# Designing an antibody Fv against ImmR

The surface that this antibody covers on ImmR, a helix-turn-helix transcriptional regulator from Eubacteriales, is made of helices and their adjoining loops. Hydrophobic side chains lie beside several acidic ones, with a loop of asparagine, isoleucine and serine nearby.

Target sequence: MNIGEIIAELRMDKNMNQEDLAAVLNISRSALANWESGNRRIDIETLVVIADYFEVSCDYLLGRTKHKYNFALENKKNVDAIMDVYETLKKYKIEKE

Starting heavy and light variable domains: VH: QVQLQESGPGLVKPSETLSLTCTVSGFTLSGYQDHWVRQAPGKGLEWLGVIQEDGETKYNTPFTSRLTISVDTSKNQFSLKLSSVTAADTAVYYCARTYINYFPHWGQGTLVTVSS VL: EIVLTQSPDFQSVTPKEKVTITCRASQSIRNFLHWYQQKPDQSPKLLIKHNSRLESGIPSRFSGSGSGTDFTLTINSLEAEDAATYYCQQMLYGPGTFGQGTKLEIK

Predicted complex (target, then binder):
């Protein structure tokens, strides 16, 4: 899925029509429709706002991952703790059952 | 890099129309929105209105009857007209460009004085 | 309309001190709060976007924190050049709004 399709999916998952999301983003409905259809490219700052509004990662919006979690919105101490666990775990080969 | 420059008369008589133009130059991305913001002497910032790239406008409520924002894409310009001005409209007028919800690009501002 | 209320309106500060400015929104704006610096006779300059994201070229002594309705701009180890008026701003729903401003002066 491209970024426009992912945005439309996130919007519909929240039961929002295009007018609802456009109002949130303070843009016209036609501008949002053009983003979702791919007729208009989305700038980087808009990408970040959309990611933060839906609480997803920019990598998710770009289709680079299926993992939605947005670490930029997470508490710094929690991120540090997660990274400490990661650094410990990467010393081992970990296999799923 | 986007650059914005306001231009227009610095003095306007009461009851007349204040008219300003913002010229946009430099590297431009699509999806922008162009705004007018003003600041009365010694006061805070007051948002006036916006024009979308597609020409749609939205005005701050106190100004809906007096304010017109328009765009001339062939000249990379957008304009402000504020009718029936009084001394309360004396301010520095800024144009600004945004892509979503904050203002990274501002003009240098132009003082417009409303006086007889 | 979302009203942004800053505190204090004015603060006289000593260089090298930590300075805190607050902004409170009349309803939740999540992390969509932005901070500007304005020096006399200059246009506003974006410092911090989305609550805590420092704009390129802004010194790291500036930071933002908070969420929802309560936000804080912090200047860690104030410098003389930081004397200015500071504004918070949002544009999540409806018209964009600015706080009334906080003026910092050097003692």
């Amino acid at each position: 899925m491209n970024i426009g399709e992912i945005i439309a999916e996130l919007r519909m998952d929240k039961n929002m029509n295009q007018e609802d999301l456009a109002a949130v983003l303070n843009i016209s409905r036609s501008a949002l429709a053009n983003w979702e259809s791919g007729n208009r490219r989305i700038d980087i700052e808009t990408l970040v706002v959309i990611a933060d509004y839906f609480e997803v990662s920019c990598d998710y919006l770009l289709g680079r991952t299926k993992h939605k979690y947005n670490f930029a919105l997470e508490n710094k101490k929690n991120v540090d703790a997660i990274m400490d666990v990661y650094e410990t775990l990467k010393k081992y080969k970990i296999e799923k059952e | 890099q986007v650059q914005l420059q306001e231009s227009g008369p610095g003095l306007v008589k009461p009851s007349e129309t204040l008219s300003l133009t913002c010229t946009v130059s430099g590297f431009t991305l699509s999806g922008y929105q162009d705004h007018w913001v003003r600041q009365a002497p010694g006061k805070g910032l007051e948002w006036l209105g916006v024009i979308q790239e597609d020409g749609e406008t939205k005005y701050n409520t106190p100004f809906t009857s007096r304010l017109t924002i328009s765009v001339d894409t062939s000249k990379n310009q957008f304009s402000l007209k504020l009718s029936s001005v009084t001394a309360a409209d004396t301010a520095v007028y800024y144009c600004a460009r945004t892509y979503i919800n904050y203002f990274p690009h501002w003009g240098q501002g132009t003082l417009v004085t409303v006086s007889s | 309309e979302i009203v942004l209320t800053q505190s204090p309106d004015f603060q006289s500060v000593t260089p090298k001190e930590k300075v805190t400015i607050t902004c409170r929104a009349s309803q939740s704006i999540r992390n969509f709060l932005h901070w500007y610096q304005q020096k006399p006779d200059q246009s506003p300059k974006l410092l911090i976007k989305h609550n805590s994201r420092l704009e390129s070229g802004i010194p790291s002594r500036f930071s933002g924190s908070g969420s929802g309705t309560d936000f804080t701009l912090t200047i860690n180890s104030l410098e003389a050049e930081d004397a200015a008026t500071y504004y918070c701003q949002q544009m999540l729903y409806g018209p964009g709004t600015f706080g009334q401003g906080t003026k910092l002066e050097i003692k």

All structures and changes in binding here are computed predictions, not measurements. Binder residues carry H: or L: for the heavy or light chain and are numbered sequentially along each; target residues have no prefix. Each design is compared with the working design, the best so far.

## 1. L:K49T

L:K49T, in the light-chain framework, gives a far poorer predicted binder. L:Lys49 forms a salt bridge with Glu45, and with threonine the model finds no reliable placement for the antibody. A short, neutral side chain probably cannot replace the lysine's reach and charge, so the starting design stays.

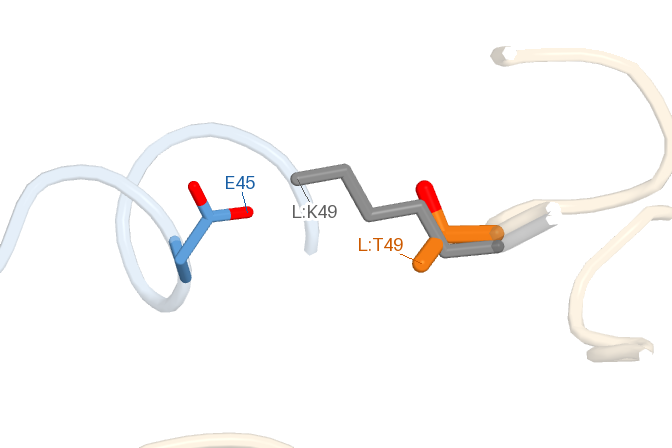
L:K49T laid onto the earlier pose, with the old side chain gray, the new one orange and target Glu45 blue. Each close-up shows one of several predicted models, with close polar atoms joined by dashes; only those that persist from model to model count as bonds in the text.

## 2. H:G31P

With H:G31P in CDR-H1, the antibody is a better predicted binder. Glycine only grazes Arg40, whereas proline rests against Ile27, Ala31 and Trp35. Its ring likely covers nonpolar surface that glycine leaves open, and may also stiffen the loop.

Nearby, H:Gln33 and H:Gln52 engage Asn26, while H:Glu53 loses its salt bridge to Arg40 and H:Asp54 its hydrogen bonds to Ser28 and Ser30. L:Arg30 also comes close to the similarly charged Lys14. This becomes the working design.

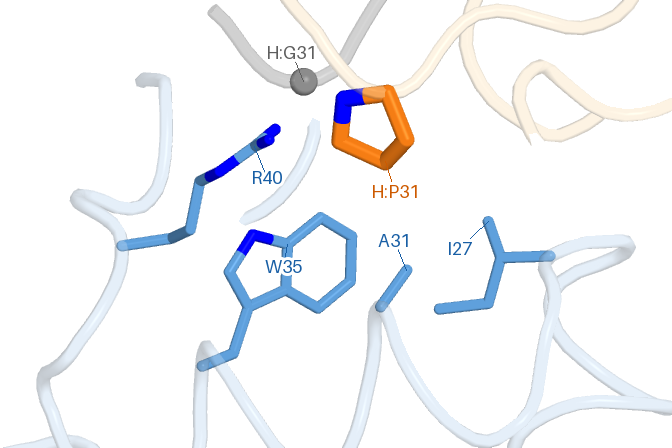
H:G31P with target Ile27, Ala31, Trp35 and Arg40.

## 3. H:Q52H

H:Q52H in CDR-H2 makes neither a better nor a poorer predicted binder. Histidine keeps glutamine's contact with Ile27 but gives up Ser28 and the hydrogen bond to the Asn26 backbone, and H:Gln33 stops packing against Asn26. Meanwhile, H:Glu53 and H:Asp54 recover their earlier polar contacts. The gains and losses may cancel, and glutamine is retained.

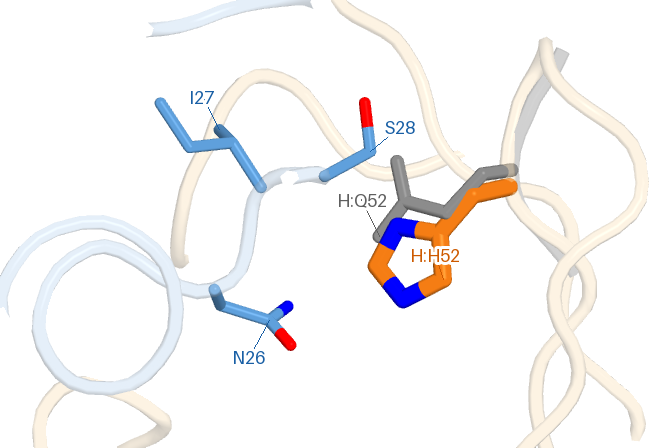
H:Q52H with target Asn26, Ile27 and Ser28.

## 4. H:I100Y

The CDR-H3 change H:I100Y yields a much poorer predicted binder and is dropped. H:Ile100 nestles against the hydrophobic Leu25 and Val49, but the tyrosine variant cannot be placed with confidence. A large ring with a polar tip may fit badly in a space that suits a compact hydrocarbon.

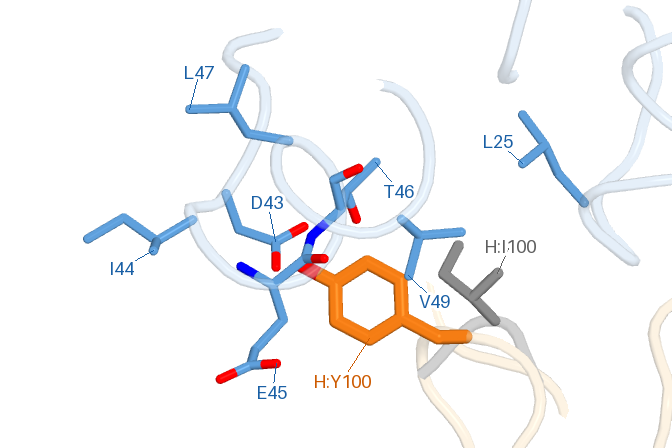
H:I100Y laid onto the earlier pose, with target residues including Leu25, Glu45, Thr46 and Val49.

## 5. H:L29I, L:N31T, L:F32G and L:L92K

Together, H:L29I, L:N31T, L:F32G and L:L92K make a far poorer predicted binder, with no dependable pose. In the working design, H:Leu29 lies against Asp43, and L:Leu92 skims Val24 and Tyr53. In CDR-L1, L:Asn31 hydrogen-bonds to Asp52 and touches Leu73, while L:Phe32 covers Val49, Asp52 and Tyr53. Removing that phenyl ring is a plausible cause, but its effect cannot be separated from the others. None of the changes is kept.

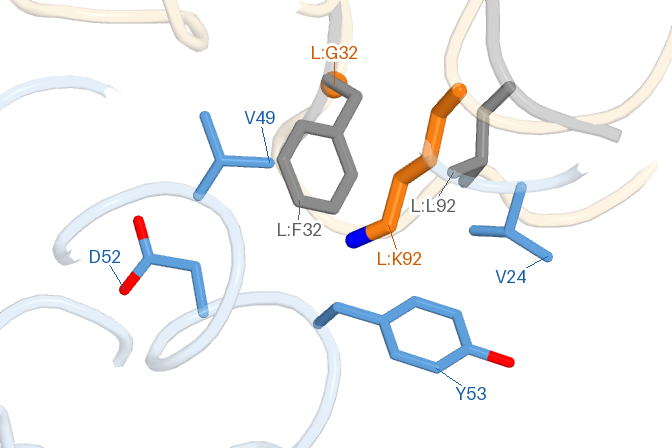
L:F32G and L:L92K laid onto the earlier pose, with target Val24, Val49, Asp52 and Tyr53.

## 6. H:D54N

H:D54N in CDR-H2 leaves an equally good predicted binder, or nearly so. Aspartate only brushes Ser28 and Ser30, and asparagine only Ser28, so the charge seems to matter little here. L:Arg30 is no longer close to Lys14, without evident benefit. The working design keeps aspartate.

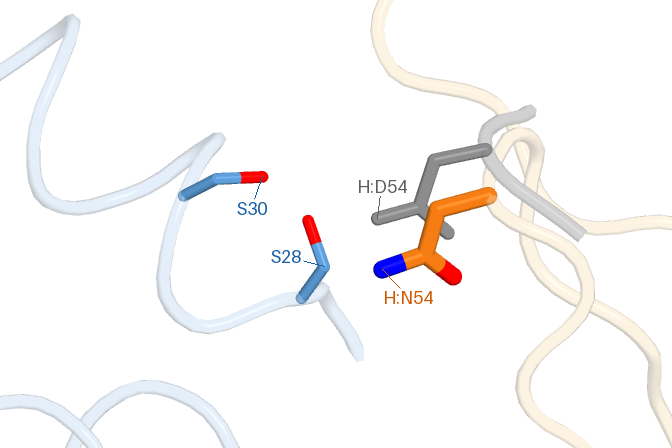
H:D54N with target Ser28 and Ser30.

## 7. L:L92V

After L:L92V in CDR-L3, the design is a comparable predicted binder. Leucine's faint contacts with Val24 and Tyr53 become faint contacts with Ala23 and Val24, which suggests a peripheral position. The backbone hydrogen bond from L:Met91 to Asn26 and the packing of L:Tyr93 against Val24 disappear at no clear cost. Leucine stays.

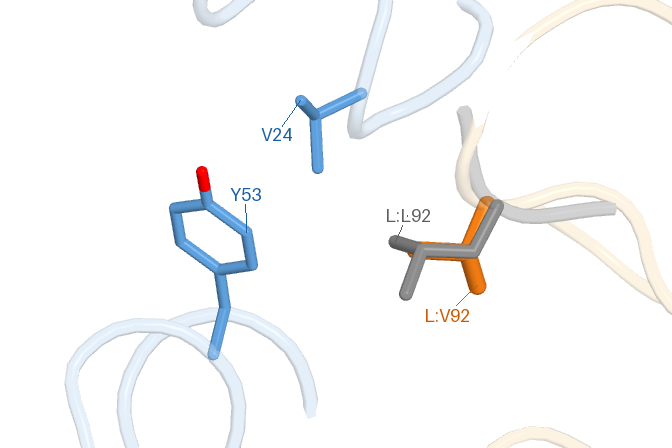
L:L92V with target Val24 and Tyr53.

## 8. H:I100T

H:I100T produces a far poorer predicted binder and is set aside. Where isoleucine meets Leu25 and Val49, threonine gives no trustworthy bound structure. It is branched like isoleucine but smaller and polar. Taken with the tyrosine result, this suggests that the site needs both hydrophobicity and a particular size.

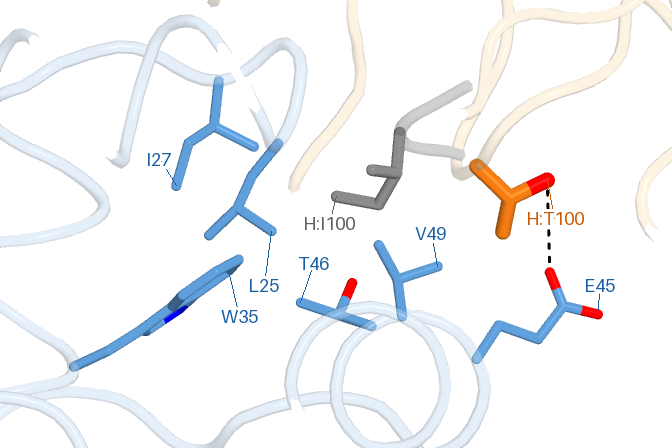
H:I100T with target Leu25, Ile27, Trp35, Glu45, Thr46 and Val49.

## 9. H:Q52S, H:I100L, L:R30F and L:F32V

Combining H:Q52S, H:I100L, L:R30F and L:F32V gives a poorer predicted binder. L:Phe30 and L:Val32 make no lasting target contact, so the salt bridge to Glu55 and the ring's packing over Val49, Asp52 and Tyr53 are gone. H:Ser52 hardly reaches Ser28. H:Leu100 lies against Glu45 and Thr46 instead of Leu25 and Val49, with its backbone hydrogen-bonded to Asn26.

The heavy chain gains contacts with Arg40, but H:Gln33, L:Asn31 and L:Arg53 lose polar links to Asn26, Asp52 and Glu45, respectively. The disengagement of CDR-L1 may explain the decline, though no change is isolated. The working design stands.

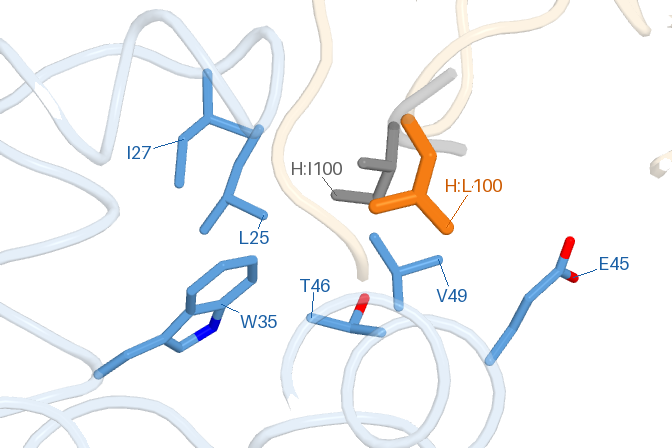
H:I100L with target Leu25, Ile27, Trp35, Glu45, Thr46 and Val49.

## 10. L:R30K

L:R30K in CDR-L1 makes a better predicted binder and is carried forward. Lysine preserves arginine's salt bridge to Glu55 and hydrogen bond to the Tyr53 backbone. It packs against Tyr53 instead of Glu55 and avoids the close approach to Lys14. Elsewhere, H:Gln33 and H:Gln52 lose packing against Asn26 and Ser28.

Less repulsion may help, but design 6 also removes the approach to Lys14 without a gain. The fit of the slimmer side chain against Tyr53 may therefore contribute.

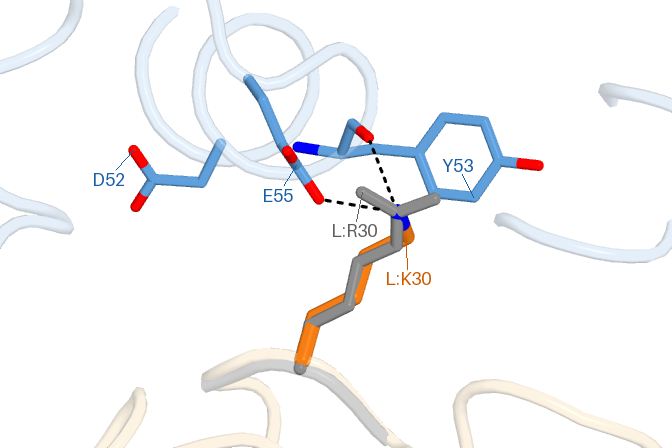
L:R30K with target Asp52, Tyr53 and Glu55.

## 11. H:Q52H

On the new working design, H:Q52H again gives about as good a predicted binder. Glutamine now packs only against Ile27, and histidine adds Asn26. The extra contact brings no clear advantage, suggesting that either polar side chain suits this target loop. Glutamine remains.

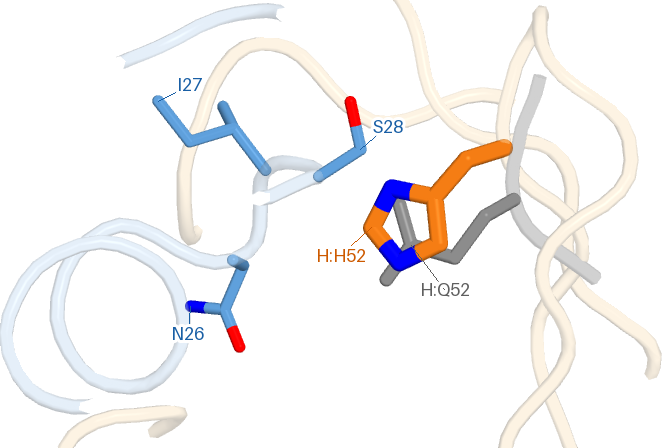
H:Q52H beside target Asn26, Ile27 and Ser28.

## 12. H:Y99L, H:I100L, L:K30N and L:L92Y

The design with H:Y99L, H:I100L, L:K30N and L:L92Y is a much poorer predicted binder and is discarded. Its placement is uncertain, so only the old contacts offer clues. Leucine cannot reproduce the side-chain hydrogen bonding of H:Tyr99, which engages Asp43, and asparagine lacks the charge that pairs L:Lys30 with Glu55. The packing of H:Ile100 and L:Leu92 may also be disturbed. Any of these could contribute.

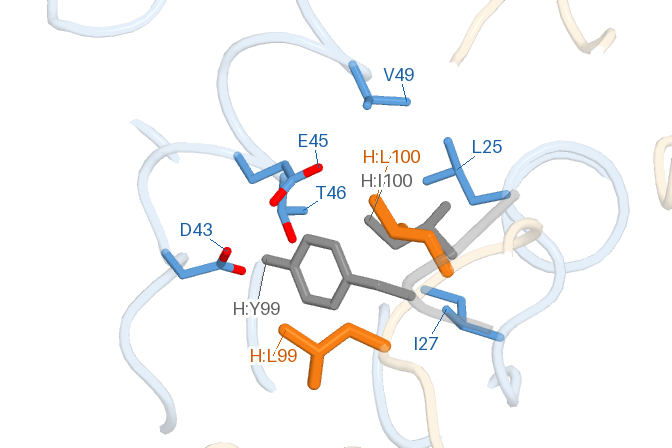
H:I100L and H:Y99L with target Leu25, Ile27, Asp43, Glu45, Thr46 and Val49.

## 13. H:N101Y, H:Y102R, L:K30R and L:F32M

H:N101Y, H:Y102R, L:K30R and L:F32M result in a far poorer predicted binder, without a convincing pose. Beforehand, H:Asn101 lightly touches Asn26 and Val49, and H:Tyr102 grazes Glu45. The light-chain changes undo design 10 and swap the flat ring over Val49, Asp52 and Tyr53 for a flexible chain. Added bulk and charge in CDR-H3 could matter too, and all four changes are left behind.

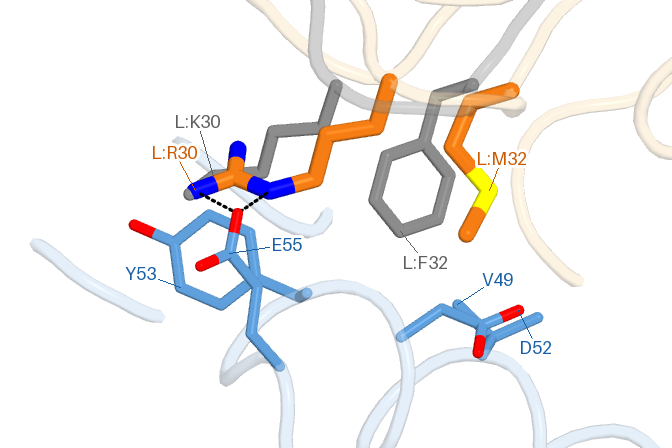
L:K30R and L:F32M with target Val49, Asp52, Tyr53 and Glu55.

## 14. H:S30N, H:Y102V, L:K30Y and L:F32Y

With H:S30N, H:Y102V, L:K30Y and L:F32Y, the antibody is a much poorer predicted binder. No reliable complex emerges. Tyrosine cannot replace the salt bridge from L:Lys30 to Glu55, and a hydroxyl added to L:Phe32 may crowd its site. The hydrogen bond from H:Ser30 to Arg40 and the slight contact of H:Tyr102 with Glu45 are also at risk. The cause is unresolved, and the working design is unchanged.

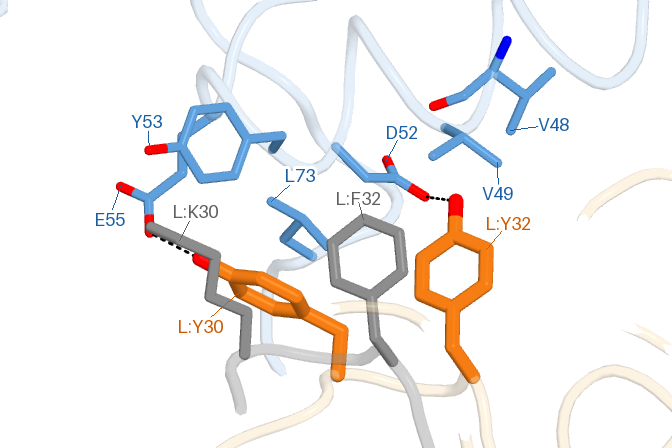
L:F32Y and L:K30Y with target Val48, Val49, Asp52, Tyr53, Glu55 and Leu73.

## 15. L:R53W

L:R53W in CDR-L2 gives a similar predicted binder. In the working design arginine only skims Val48, whereas tryptophan lies against both Glu45 and Val48. H:Gln33, H:Tyr102 and L:Lys30 gain packing as well. The contacts do not explain why this brings no improvement, and arginine is kept.

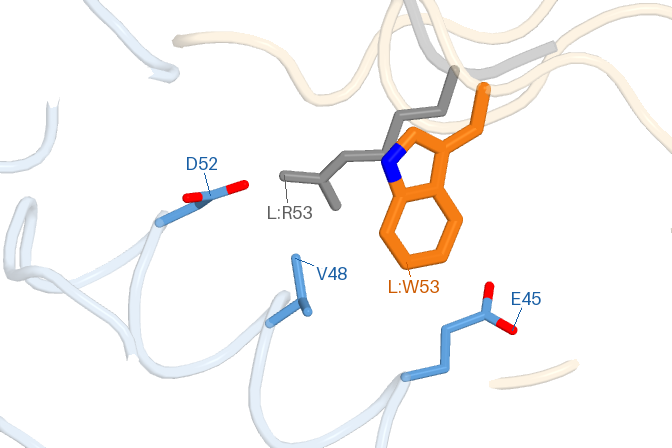
L:R53W with target Glu45, Val48 and Asp52.

## 16. H:E53D, H:T98S, L:L92T and L:Y93T

H:E53D, H:T98S, L:L92T and L:Y93T together make a better predicted binder, and all are adopted. In CDR-H2, H:Glu53 has no persistent partner, but the shorter aspartate hydrogen-bonds to Ser28. H:Asp54 gains packing against Ser28, and H:Ile100 against Glu45. Neither H:Thr98 nor its serine replacement in CDR-H3 holds a target contact.

In CDR-L3, L:Thr92 trades leucine's packing against Val24 and Tyr53 for glancing contact with Ala23 and Val24, while L:Thr93 stays as marginal as the tyrosine. The new hydrogen bond is a possible explanation, but the gain can only be credited to the set.

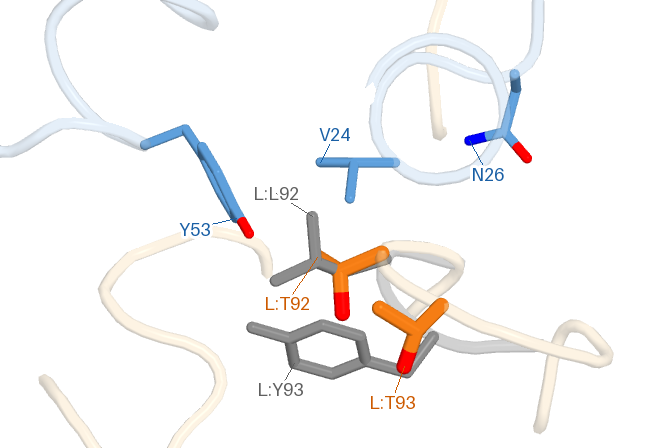
L:L92T and L:Y93T with target Val24, Asn26 and Tyr53.

## What the predictions favor

Design 16 is the best overall and a far better predicted binder than the start, with a moderately confident modelled interface. It carries H:G31P, H:E53D, H:T98S, L:R30K, L:L92T and L:Y93T.

Final sequences: VH: QVQLQESGPGLVKPSETLSLTCTVSGFTLSPYQDHWVRQAPGKGLEWLGVIQDDGETKYNTPFTSRLTISVDTSKNQFSLKLSSVTAADTAVYYCARSYINYFPHWGQGTLVTVSS VL: EIVLTQSPDFQSVTPKEKVTITCRASQSIKNFLHWYQQKPDQSPKLLIKHNSRLESGIPSRFSGSGSGTDFTLTINSLEAEDAATYYCQQMTTGPGTFGQGTKLEIK

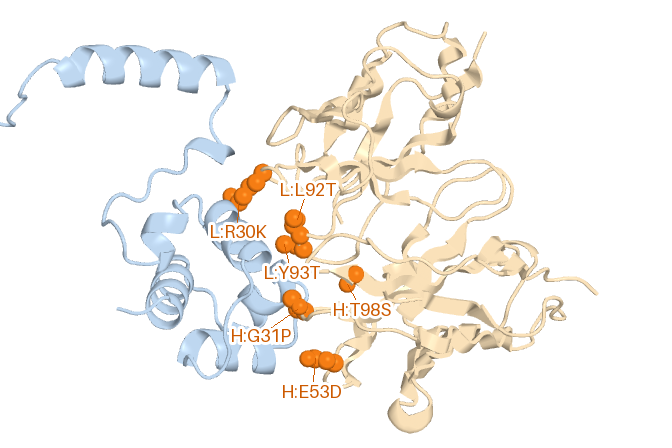
The whole final complex, with the target pale blue, the binder pale orange and side chains that differ from the start as orange spheres.

The predictions favor well-fitted nonpolar side chains on ImmR's hydrophobic surface: H:Pro31 against Ile27 and Trp35, H:Ile100 against Val49, and L:Phe32 across Val49, Asp52 and Tyr53. They also favor lysines facing the acidic residues, with L:Lys49 at Glu45 and L:Lys30 at Glu55. Single changes support all of these except L:Phe32, which is only replaced in combinations, each a poorer predicted binder.

Hydrogen bonds complete the modelled interface, though their individual worth is untested. They join H:Ser30 to Arg40, H:Asp53 to Ser28, H:Tyr99 to Asp43, L:Asn31 to Asp52, and several binder residues to Asn26. There is some freedom at H:52, H:54, L:53 and L:92, where the single changes tried are about neutral.

The predictions argue against a bulky aromatic or small polar residue at H:100 and against a short, neutral one at L:49. Less directly, they also discourage removing the positive charge at L:30 or replacing the phenylalanine at L:32.